The starting design was an antibody Fv modelled against a viral tail fiber assembly protein.

Target sequence: MVVYNNWKWTNGEKVSGDNFIIEITREGVSWYDLMVELDKQSNRSVVCVSPEGDIAWMTKGSVSEKFAPSNGYSVIVVESTPFTEETWRDYKFDGEKFVEKPKAVAAVRTKEDIMADLLALQAELQKL

Starting design: VH: QVQLQESGPGLVKPSQTLSLTCSFSGFSKTGRYDAFGWIRQPSGKGLEWLAYIWLSDSTYYNPSLKSRLTISKDTSKNQVSLKITSVTAADTAVYFCARKHNPIIDYWGQGTLVTVSS VL: DIQMTQSTSSLSASVGDRVTITCRASQRIDEYRAWYQQKPGKAVKLLIYYPGLLASGVPSRFSGSGSGTDYTLTISSLQQEDFATYFCQQLLEDPFTFGQGTKLEIK

This is the structural model for those sequences.
């Protein structure tokens, strides 16, 4: 697992007059250079995650034409994932590994969940 | 100076093929990661992207229009072209050439109006 | 596909007003967004990309904010040249869709 964390977006090189192109950098490395190197790799997944660990996108193929990390996001290169290009939205990154998100289980609710809902409704009624 | 210049027919008859050309110049940094493409705007309506082509020859088409679209480039002339087959009145729009420096669209042409009418 | 909704199609304001244009995404997009300005007969201009970085040459009266699914473009003191249509765009996943636009009319 290789982690390229904390990408930064800035106005970059001046193009024409006061016009600039975007720079996306991390520790002196340009995303536009790294994405070329990632495109050359095979048998790997590239996963972009927020600072909170939410997966923004993933690909097993090319990154250079479709994807970029958001400001503060991380790009993770791994040999395998517990998810596919169809199922990655069910997962998140905990800082060390990819884990399945808690699913909404409408049939199974704790007493605490039910009590929280009742208190919220009571608060709304008191606003009347 | 950065320039994107659209060229189109102005008027096209229904069922014909609409052909558009974009000439571009003045970009100090143009790599294989940059794409040129087409976005249209019907009168009084929103923007609808159509297609992009990268210098790598990779293409991306709007899925709802994909069967009617062909994007191509001529790198020796700094040109990108779009064809839309079997046009109807629904294809009447202002057509913009644009550069995508992924993920943003940083430069747009001034647009060319194409009217589909008998 | 991620849908971008600009619920206000037209907005009237006077020179000097503070104007806010809103955009809502059908899912969380966070910083993966941009704002564009379109004047009649002119090329569309990129104004703001990512959380609030101004494109080159854009006046400092323009700012972008928001999080989760709700995003705003703010013009702190409206000028005559700001009469235009403004579009939001999500930059998170293909197809990179646009909002419907908000036409800003100067009284």
């Amino acid at each position: 697992m290789v982690v390229y964390n904390n990408w930064k977006w800035t106005n970059g090189e001046k193009v024409s007059g006061d016009n600039f192109i975007i720079e996306i950098t991390r520790e002196g490395v340009s995303w536009y250079d790294l994405m070329v190197e990632l495109d050359k790799q095979s048998n790997r997944s590239v996963v972009c995650v927020s600072p909170e660990g939410d997966i923004a996108w993933m690909t097993k193929g090319s990154v250079s034409e479709k994807f970029a990390p958001s400001n503060g996001y991380s790009v993770i290169v791994v040999e395998s994932t517990p998810f596919t290009e169809e199922t990655w939205r069910d997962y998140k990154f905990d800082g060390e590994k990819f884990v399945e998100k808690p699913k909404a289980v409408a049939a199974v609710r704790t007493k605490e969940d039910i009590m929280a809902d009742l208190l919220a409704l009571q608060a709304e009624l008191q606003k009347l | 100076q950065v320039q994107l210049q659209e060229s189109g027919p102005g008027l096209v008859k229904p069922s014909q093929t609409l052909s558009l050309t974009c000439s571009f110049s003045g970009f100090s940094k143009t790599g294989r990661y940059d794409a040129f493409g087409w976005i249209r705007q019907p009168s009084g309506k929103g923007l609808e992207w159509l297609a992009y082509i990268w210098l790598s020859d990779s293409t991306y088409y709007n899925p709802s229009l994909k069967s009617r679209l062909t994007i191509s480039k001529d790198t020796s002339k700094n040109q990108v072209s779009l064809k839309i087959t079997s046009v109807t009145a629904a294809d009447t729009a202002v057509y913009f050439c644009a550069r995508k420096h992924n993920p943003i669209i940083d430069y747009w042409g001034q647009g060319t109006l194409v009217t589909v009418s008998s | 596909d991620i849908q971008m909704t600009q619920s206000t199609s037209s907005l009237s304001a006077s020179v000097g007003d503070r104007v806010t244009i809103t955009c809502r995404a059908s899912q969380r997009i966070d910083e993966y967004r941009a704002w564009y300005q379109q004047k009649p007969g002119k090329a569309v201009k990129l104004l703001i990309y990512y959380p609030g970085l101004l494109a080159s040459g854009v006046p400092s009266r323009f700012s972008g904010s928001g999080s989760g699914t709700d995003y705003t473009l703010t013009i702190s003191s409206l000028q005559q040249e700001d009469f235009a249509t403004y579009f939001c765009q999500q930059l998170l996943e293909d197809p990179f869709t646009f909002g419907q636009g908000t036409k800003l009319e100067i009284k």

All structures and outcomes were computed, not measured by experiment. Residues are numbered sequentially along each chain, without an antibody numbering scheme.

Light Y49, Y50 and L53 and heavy P103 gathered around target W9, while light Y49 and heavy I104 rested on target I22. Heavy Y33 lay against target M35 and V36, and heavy W54, S56 and S58 met target E65. Salt bridges joined light R28 to target D54 and light E93 to target R89. Each step made one or more swaps in the running best, initially this design, and only improvements were carried forward.

## Step 1: light 32, 49 and 50

Light Y32→M, Y49→R and Y50→N replaced three tyrosines. The first had touched target A68, S70 and Y73, the second target W9, N11 and I22, and the third target W9. Once these swaps were introduced, the design became a weaker binder in the prediction. It could not be placed reliably, so lost aromatic packing is only a plausible cause.

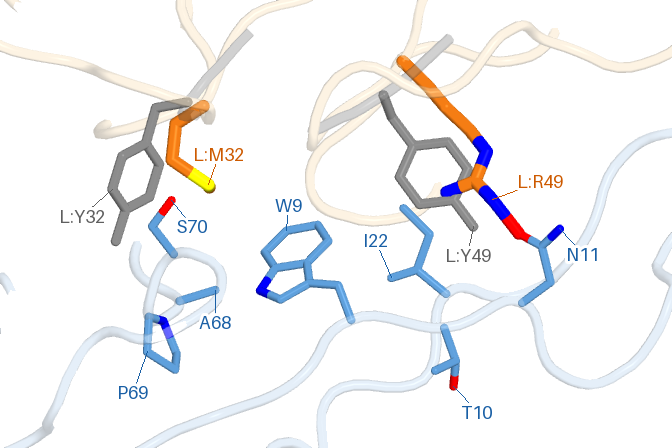
Light Y32→M and Y49→R are shown near target W9, N11, I22 and S70, with old side chains gray, new ones orange and target residues blue. Only one of the repeated predictions is pictured each time, with dashes for its possible hydrogen bonds; the text follows the consensus of the predictions, so the two can differ.

## Step 2: light 91

Light L91→F changed a leucine with no steady target contact. Scored against the target, the variant showed a predicted gain in affinity and became the running best. The phenylalanine packed against target W9, probably because its larger ring could reach the tryptophan.

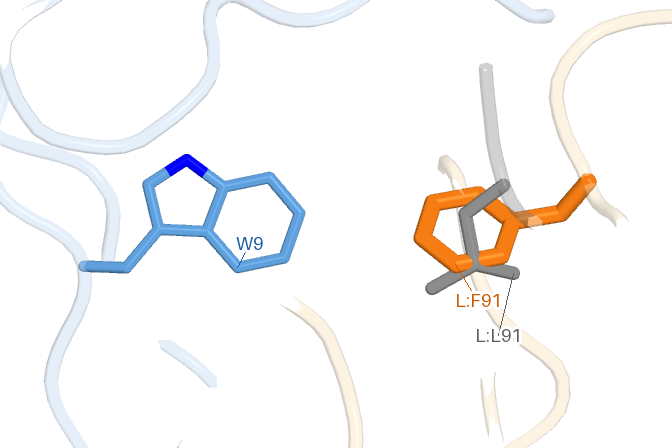
Light L91→F is shown beside target W9.

## Step 3: heavy 54, 100 and 102

Heavy W54→F and K100→R altered two partners of target E65, while heavy N102→P removed an asparagine hydrogen-bonded to target Y32, S64, K66 and F67. Predicted binding moved in neither direction. The contacts with target E65 and Y32 survived, although the asparagine's other bonds and the packing of light F91 were lost. New contacts from heavy Y60 to target E65 and K66 may have compensated.

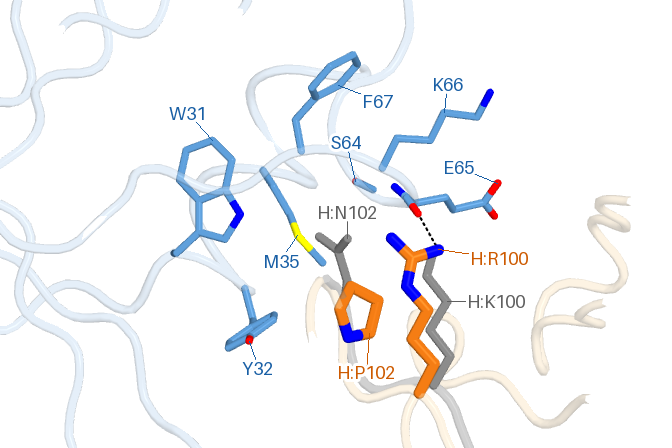
Heavy N102→P and K100→R are shown near target Y32 and S64 to F67.

## Step 4: light 55

Light A55→S added a hydroxyl to a residue that grazed target N11. With it, the modelled binder was neither tighter nor weaker. The serine found no steady partner, suggesting that this side chain contributed little.

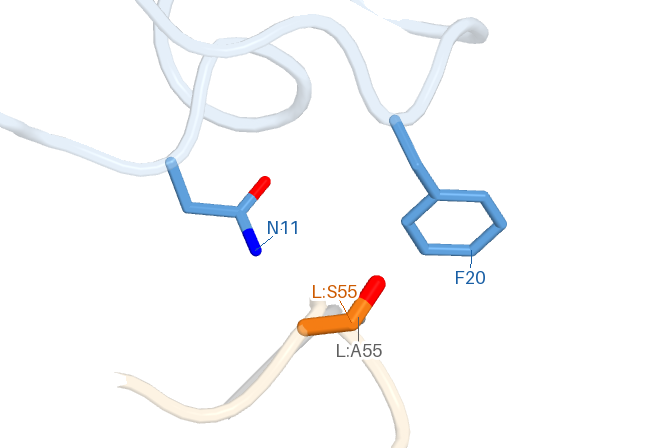
Light A55→S is shown near target N11 and F20.

## Step 5: light 30

Light D30→F replaced an aspartate that only brushed target A56. The variant showed a large gain in computed affinity and became the running best. The ring lay against target D54, I55, A56 and Y73, and its backbone hydrogen-bonded to that tyrosine. The swap probably helped by covering a partly hydrophobic patch and removing a negative charge near target D54.

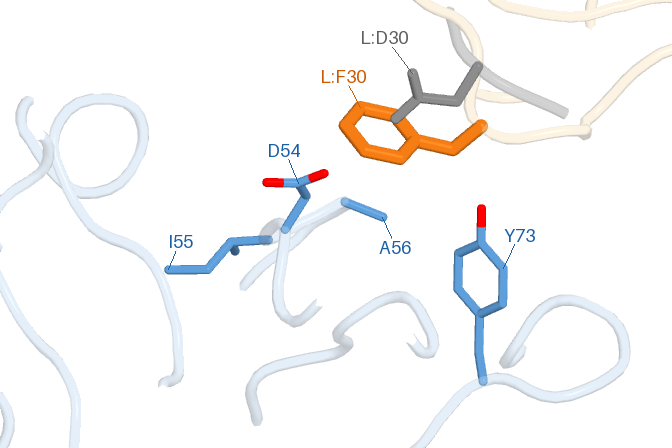
Light D30→F is shown with target D54, I55, A56 and Y73.

## Step 6: heavy 104 and 107, light 91

Heavy I104→L, heavy Y107→A and light F91→P came together. The isoleucine had touched target W9 and I22, the tyrosine target F20, and the phenylalanine target W9. The direction of predicted binding was downward. The leucine kept only target I22, the alanine grazed target N19, and the proline made no steady contact. Thinner packing on target W9 and F20 was the likely cost, though no swap was isolated.

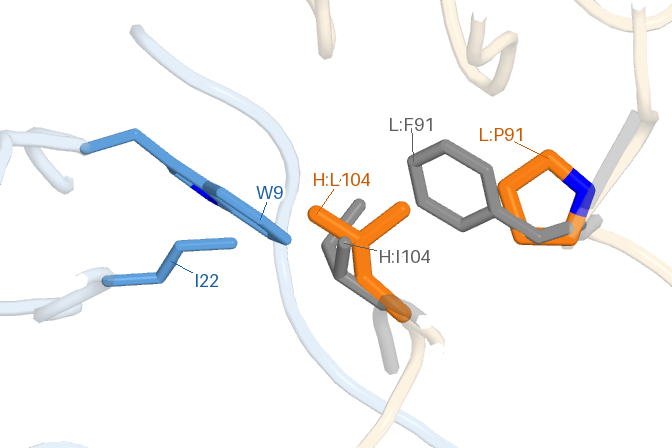
Heavy I104→L and light F91→P are shown with target W9 and I22.

## Step 7: heavy 101

Heavy H101→R replaced a histidine that lay against target I21, I22 and Y32 and hydrogen-bonded to the latter two. Once it was introduced, expected affinity stayed about the same. The arginine rested on target F20 and Y32, and new contacts elsewhere, including heavy V2 on target N19, may have offset the lost bonds.

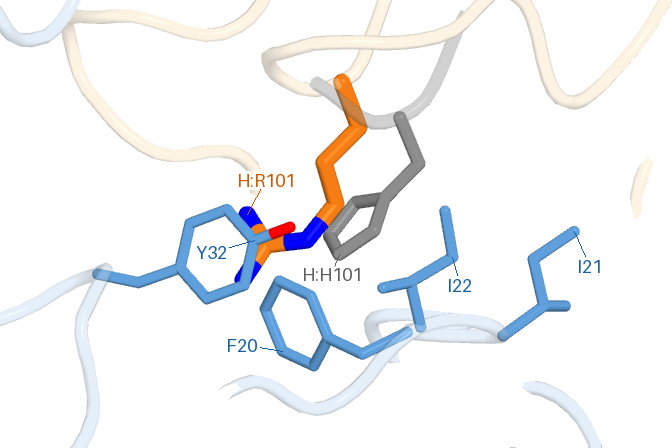
Heavy H101→R is shown with target F20, I21, I22 and Y32.

## Step 8: heavy 58 and 102, light 91

Heavy S58→K, heavy N102→Q and light F91→L were combined. The serine had bonded to target E65 and the asparagine to target Y32, S64 and F67, while the phenylalanine touched target W9. The variant registered a loss in predicted affinity. The lysine formed a salt bridge with target E65, but the glutamine lost the bond to target S64 and the leucine fell short of target W9. Either loss could have contributed.

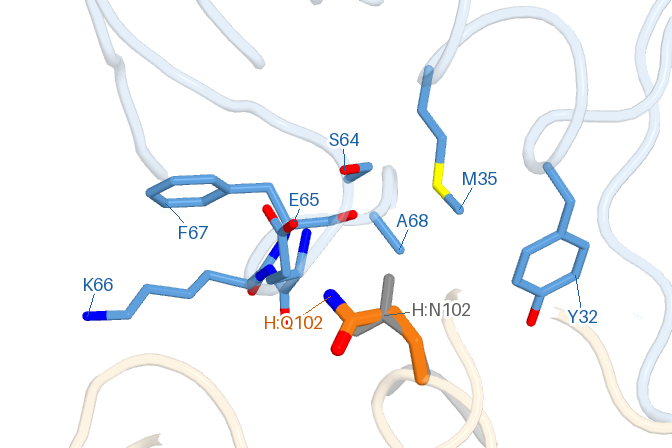
Heavy N102→Q is shown near target Y32 and S64 to A68.

## Step 9: heavy 107, light 30 and 56

Heavy Y107→W and light S56→T changed two partners of target F20, and light F30→G removed the ring covering target D54 to A56 and Y73. Modelled binding moved downward. The tryptophan met target D18 instead, the threonine made only glancing contacts, and the glycine made no steady ones. Given step 5, the missing ring was probably a major cause.

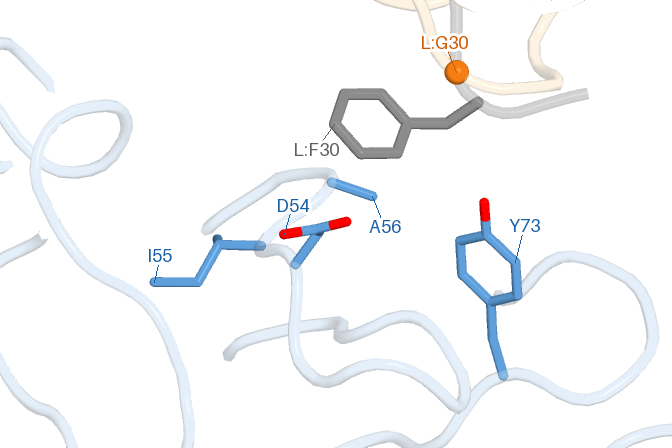
Light F30→G is shown with target D54, I55, A56 and Y73.

## Step 10: heavy 58

Heavy S58→K, now alone, replaced the serine bonded to target E65. The binder was predicted to be neither tighter nor weaker. The salt bridge formed again, but heavy S56 and Y60 lost their bonds to the same glutamate, apparently an even trade. This pointed to the other two swaps as the source of the loss in step 8.

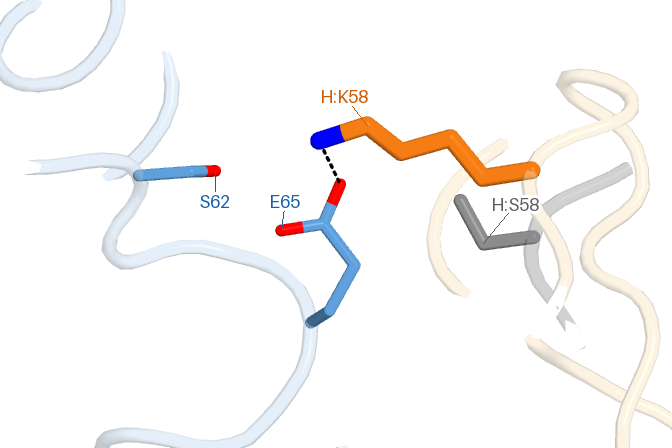
Heavy S58→K is shown near target S62 and E65.

## Step 11: heavy 104, light 51 and 91

Heavy I104→Y and light F91→Q altered two partners of target W9, the first also touching target I22, while light P51→A changed a residue without steady contact. The variant showed a large loss in computed affinity. The tyrosine kept target I22, but none of the new residues packed on target W9. As in step 6, uncovering that tryptophan was a likely cause.

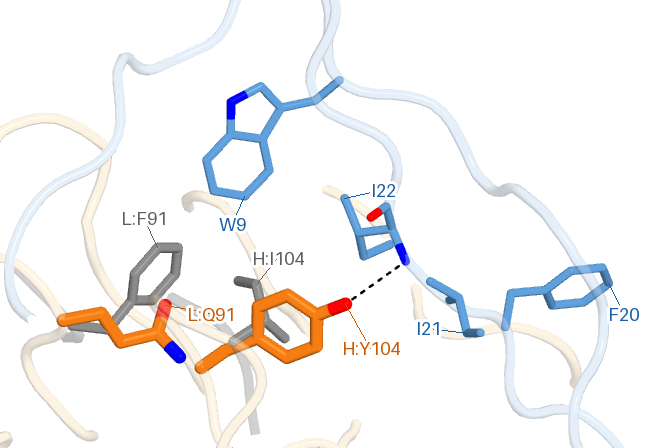
Heavy I104→Y and light F91→Q are shown near target W9 and F20 to I22.

## Step 12: heavy 33, light 31 and 54

Heavy Y33→L was made with light E31→K and L54→I. The tyrosine had lain against target Y32, M35, V36 and S64, the glutamate had grazed target S70 and Y73, and the leucine's backbone had bonded to target N11. Predicted binding went sharply downward. No dependable model of the complex emerged, so contacts could not explain the drop.

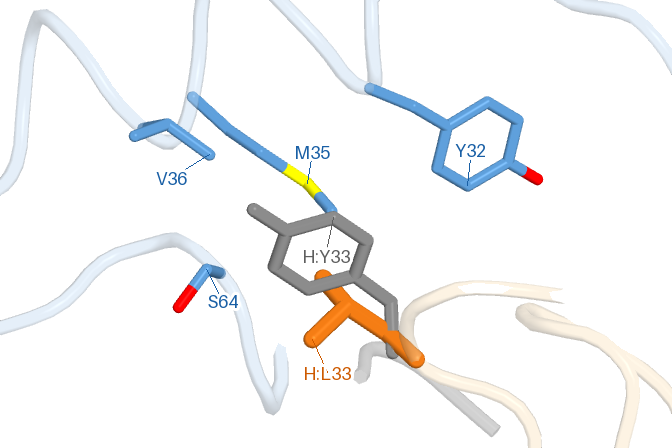
Heavy Y33→L is shown near target Y32, M35, V36 and S64, with the variant laid onto the earlier design's pose.

## Step 13: heavy 33

Heavy Y33→V alone shortened the side chain facing target Y32, M35, V36 and S64. With valine in place, modelled binding was essentially unchanged. It still reached target Y32 and M35, suggesting that the ring was dispensable and that its absence alone did not explain step 12.

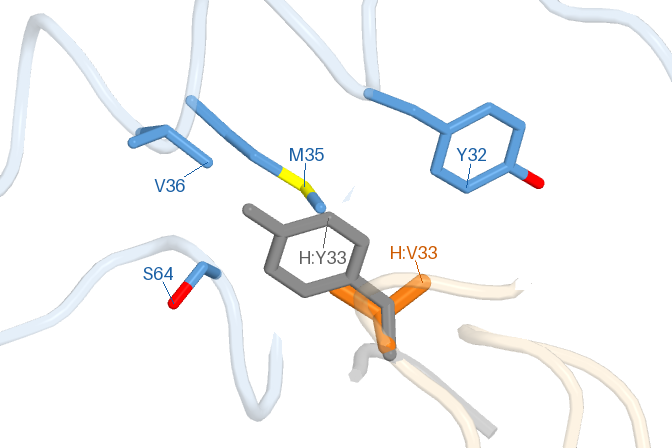
Heavy Y33→V is shown with target Y32, M35, V36 and S64.

## Step 14: heavy 32, 58 and 99

Heavy R32→K, S58→T and R99→K changed, respectively, a residue brushing target V36, one bonded to target E65 and one without steady contact. The variant showed no real change in predicted affinity. Threonine preserved the hydrogen bond and neither lysine engaged the target, which likely left the interface chemistry much as it was.

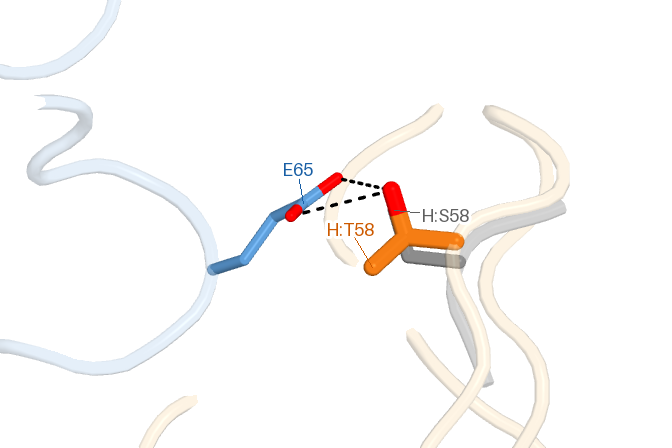
Heavy S58→T is shown beside target E65.

## Step 15: heavy 28

Heavy S28→T enlarged a serine in marginal contact with target D18. Computed binding shifted neither up nor down. The threonine touched target S16 and bonded to its backbone, perhaps too peripheral a contact to matter.

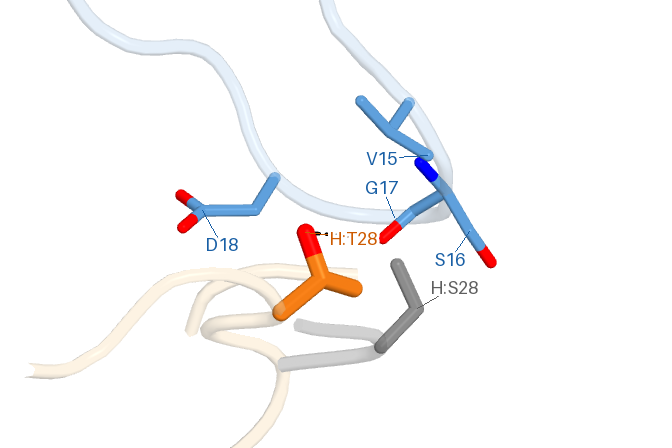
Heavy S28→T is shown near target V15 to D18.

## Step 16: heavy 101, light 31 and 33

Heavy H101→R was combined with light E31→D and R33→L. The histidine had touched target I21, I22 and Y32, the glutamate had grazed target S70 and Y73, and light R33 had no steady contact. Once these swaps were introduced, the design became a tighter binder in the prediction, and all three were kept.

Heavy R101 rested on target Y32, while the two light positions remained as detached as before. Elsewhere, light D94 gained a salt bridge to target K66, and heavy N102 packed on that lysine as heavy Y60 left it. Since the heavy swap alone had been neutral, the light swaps may have acted indirectly, with or without its help.

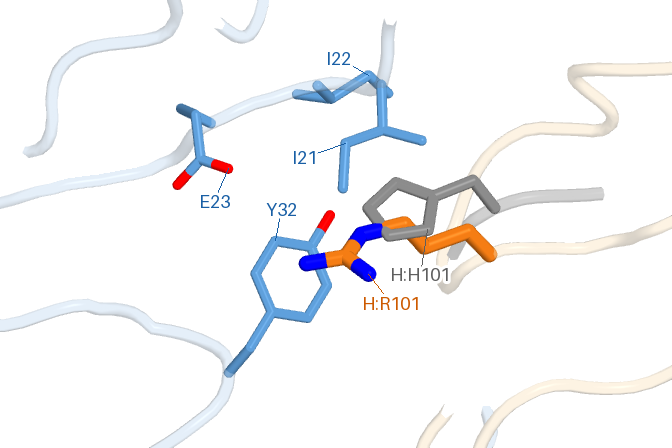
Heavy H101→R is shown near target I21, I22, E23 and Y32.

## What the predictions favored

The best design overall carried light D30→F, E31→D, R33→L and L91→F with heavy H101→R. It was predicted to bind far better than the start, with a confidently modelled interface.

Final design: VH: QVQLQESGPGLVKPSQTLSLTCSFSGFSKTGRYDAFGWIRQPSGKGLEWLAYIWLSDSTYYNPSLKSRLTISKDTSKNQVSLKITSVTAADTAVYFCARKRNPIIDYWGQGTLVTVSS VL: DIQMTQSTSSLSASVGDRVTITCRASQRIFDYLAWYQQKPGKAVKLLIYYPGLLASGVPSRFSGSGSGTDYTLTISSLQQEDFATYFCQQFLEDPFTFGQGTKLEIK

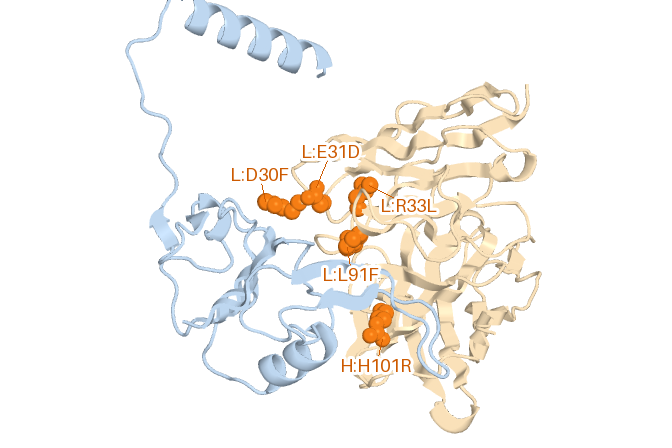
The whole final complex is shown with the target pale blue, the binder pale orange and side chains that differ from the start as orange spheres.

The predictions most clearly favored phenylalanine at two sites: light 30, against target D54 to A56 and Y73, and light 91, against target W9. They also favored retaining heavy I104 on target W9 and I22, heavy Y107 beside target F20, and the tyrosines at light 32, 49 and 50, although that evidence came only from combined swaps. Around this core, the best design offered hydroxyls at heavy 56 and 58 to target E65, and complementary charges at light 28, 93 and 94 to target D54, R89 and K66.

Heavy 33 tolerated valine, and new polar contacts at heavy 28 or 58 brought no predicted benefit. The changes to avoid, by these predictions, were combinations that stripped aromatic rings from the light chain or loosened the packing around target W9, along with the trio of heavy Y33→L, light E31→K and light L54→I.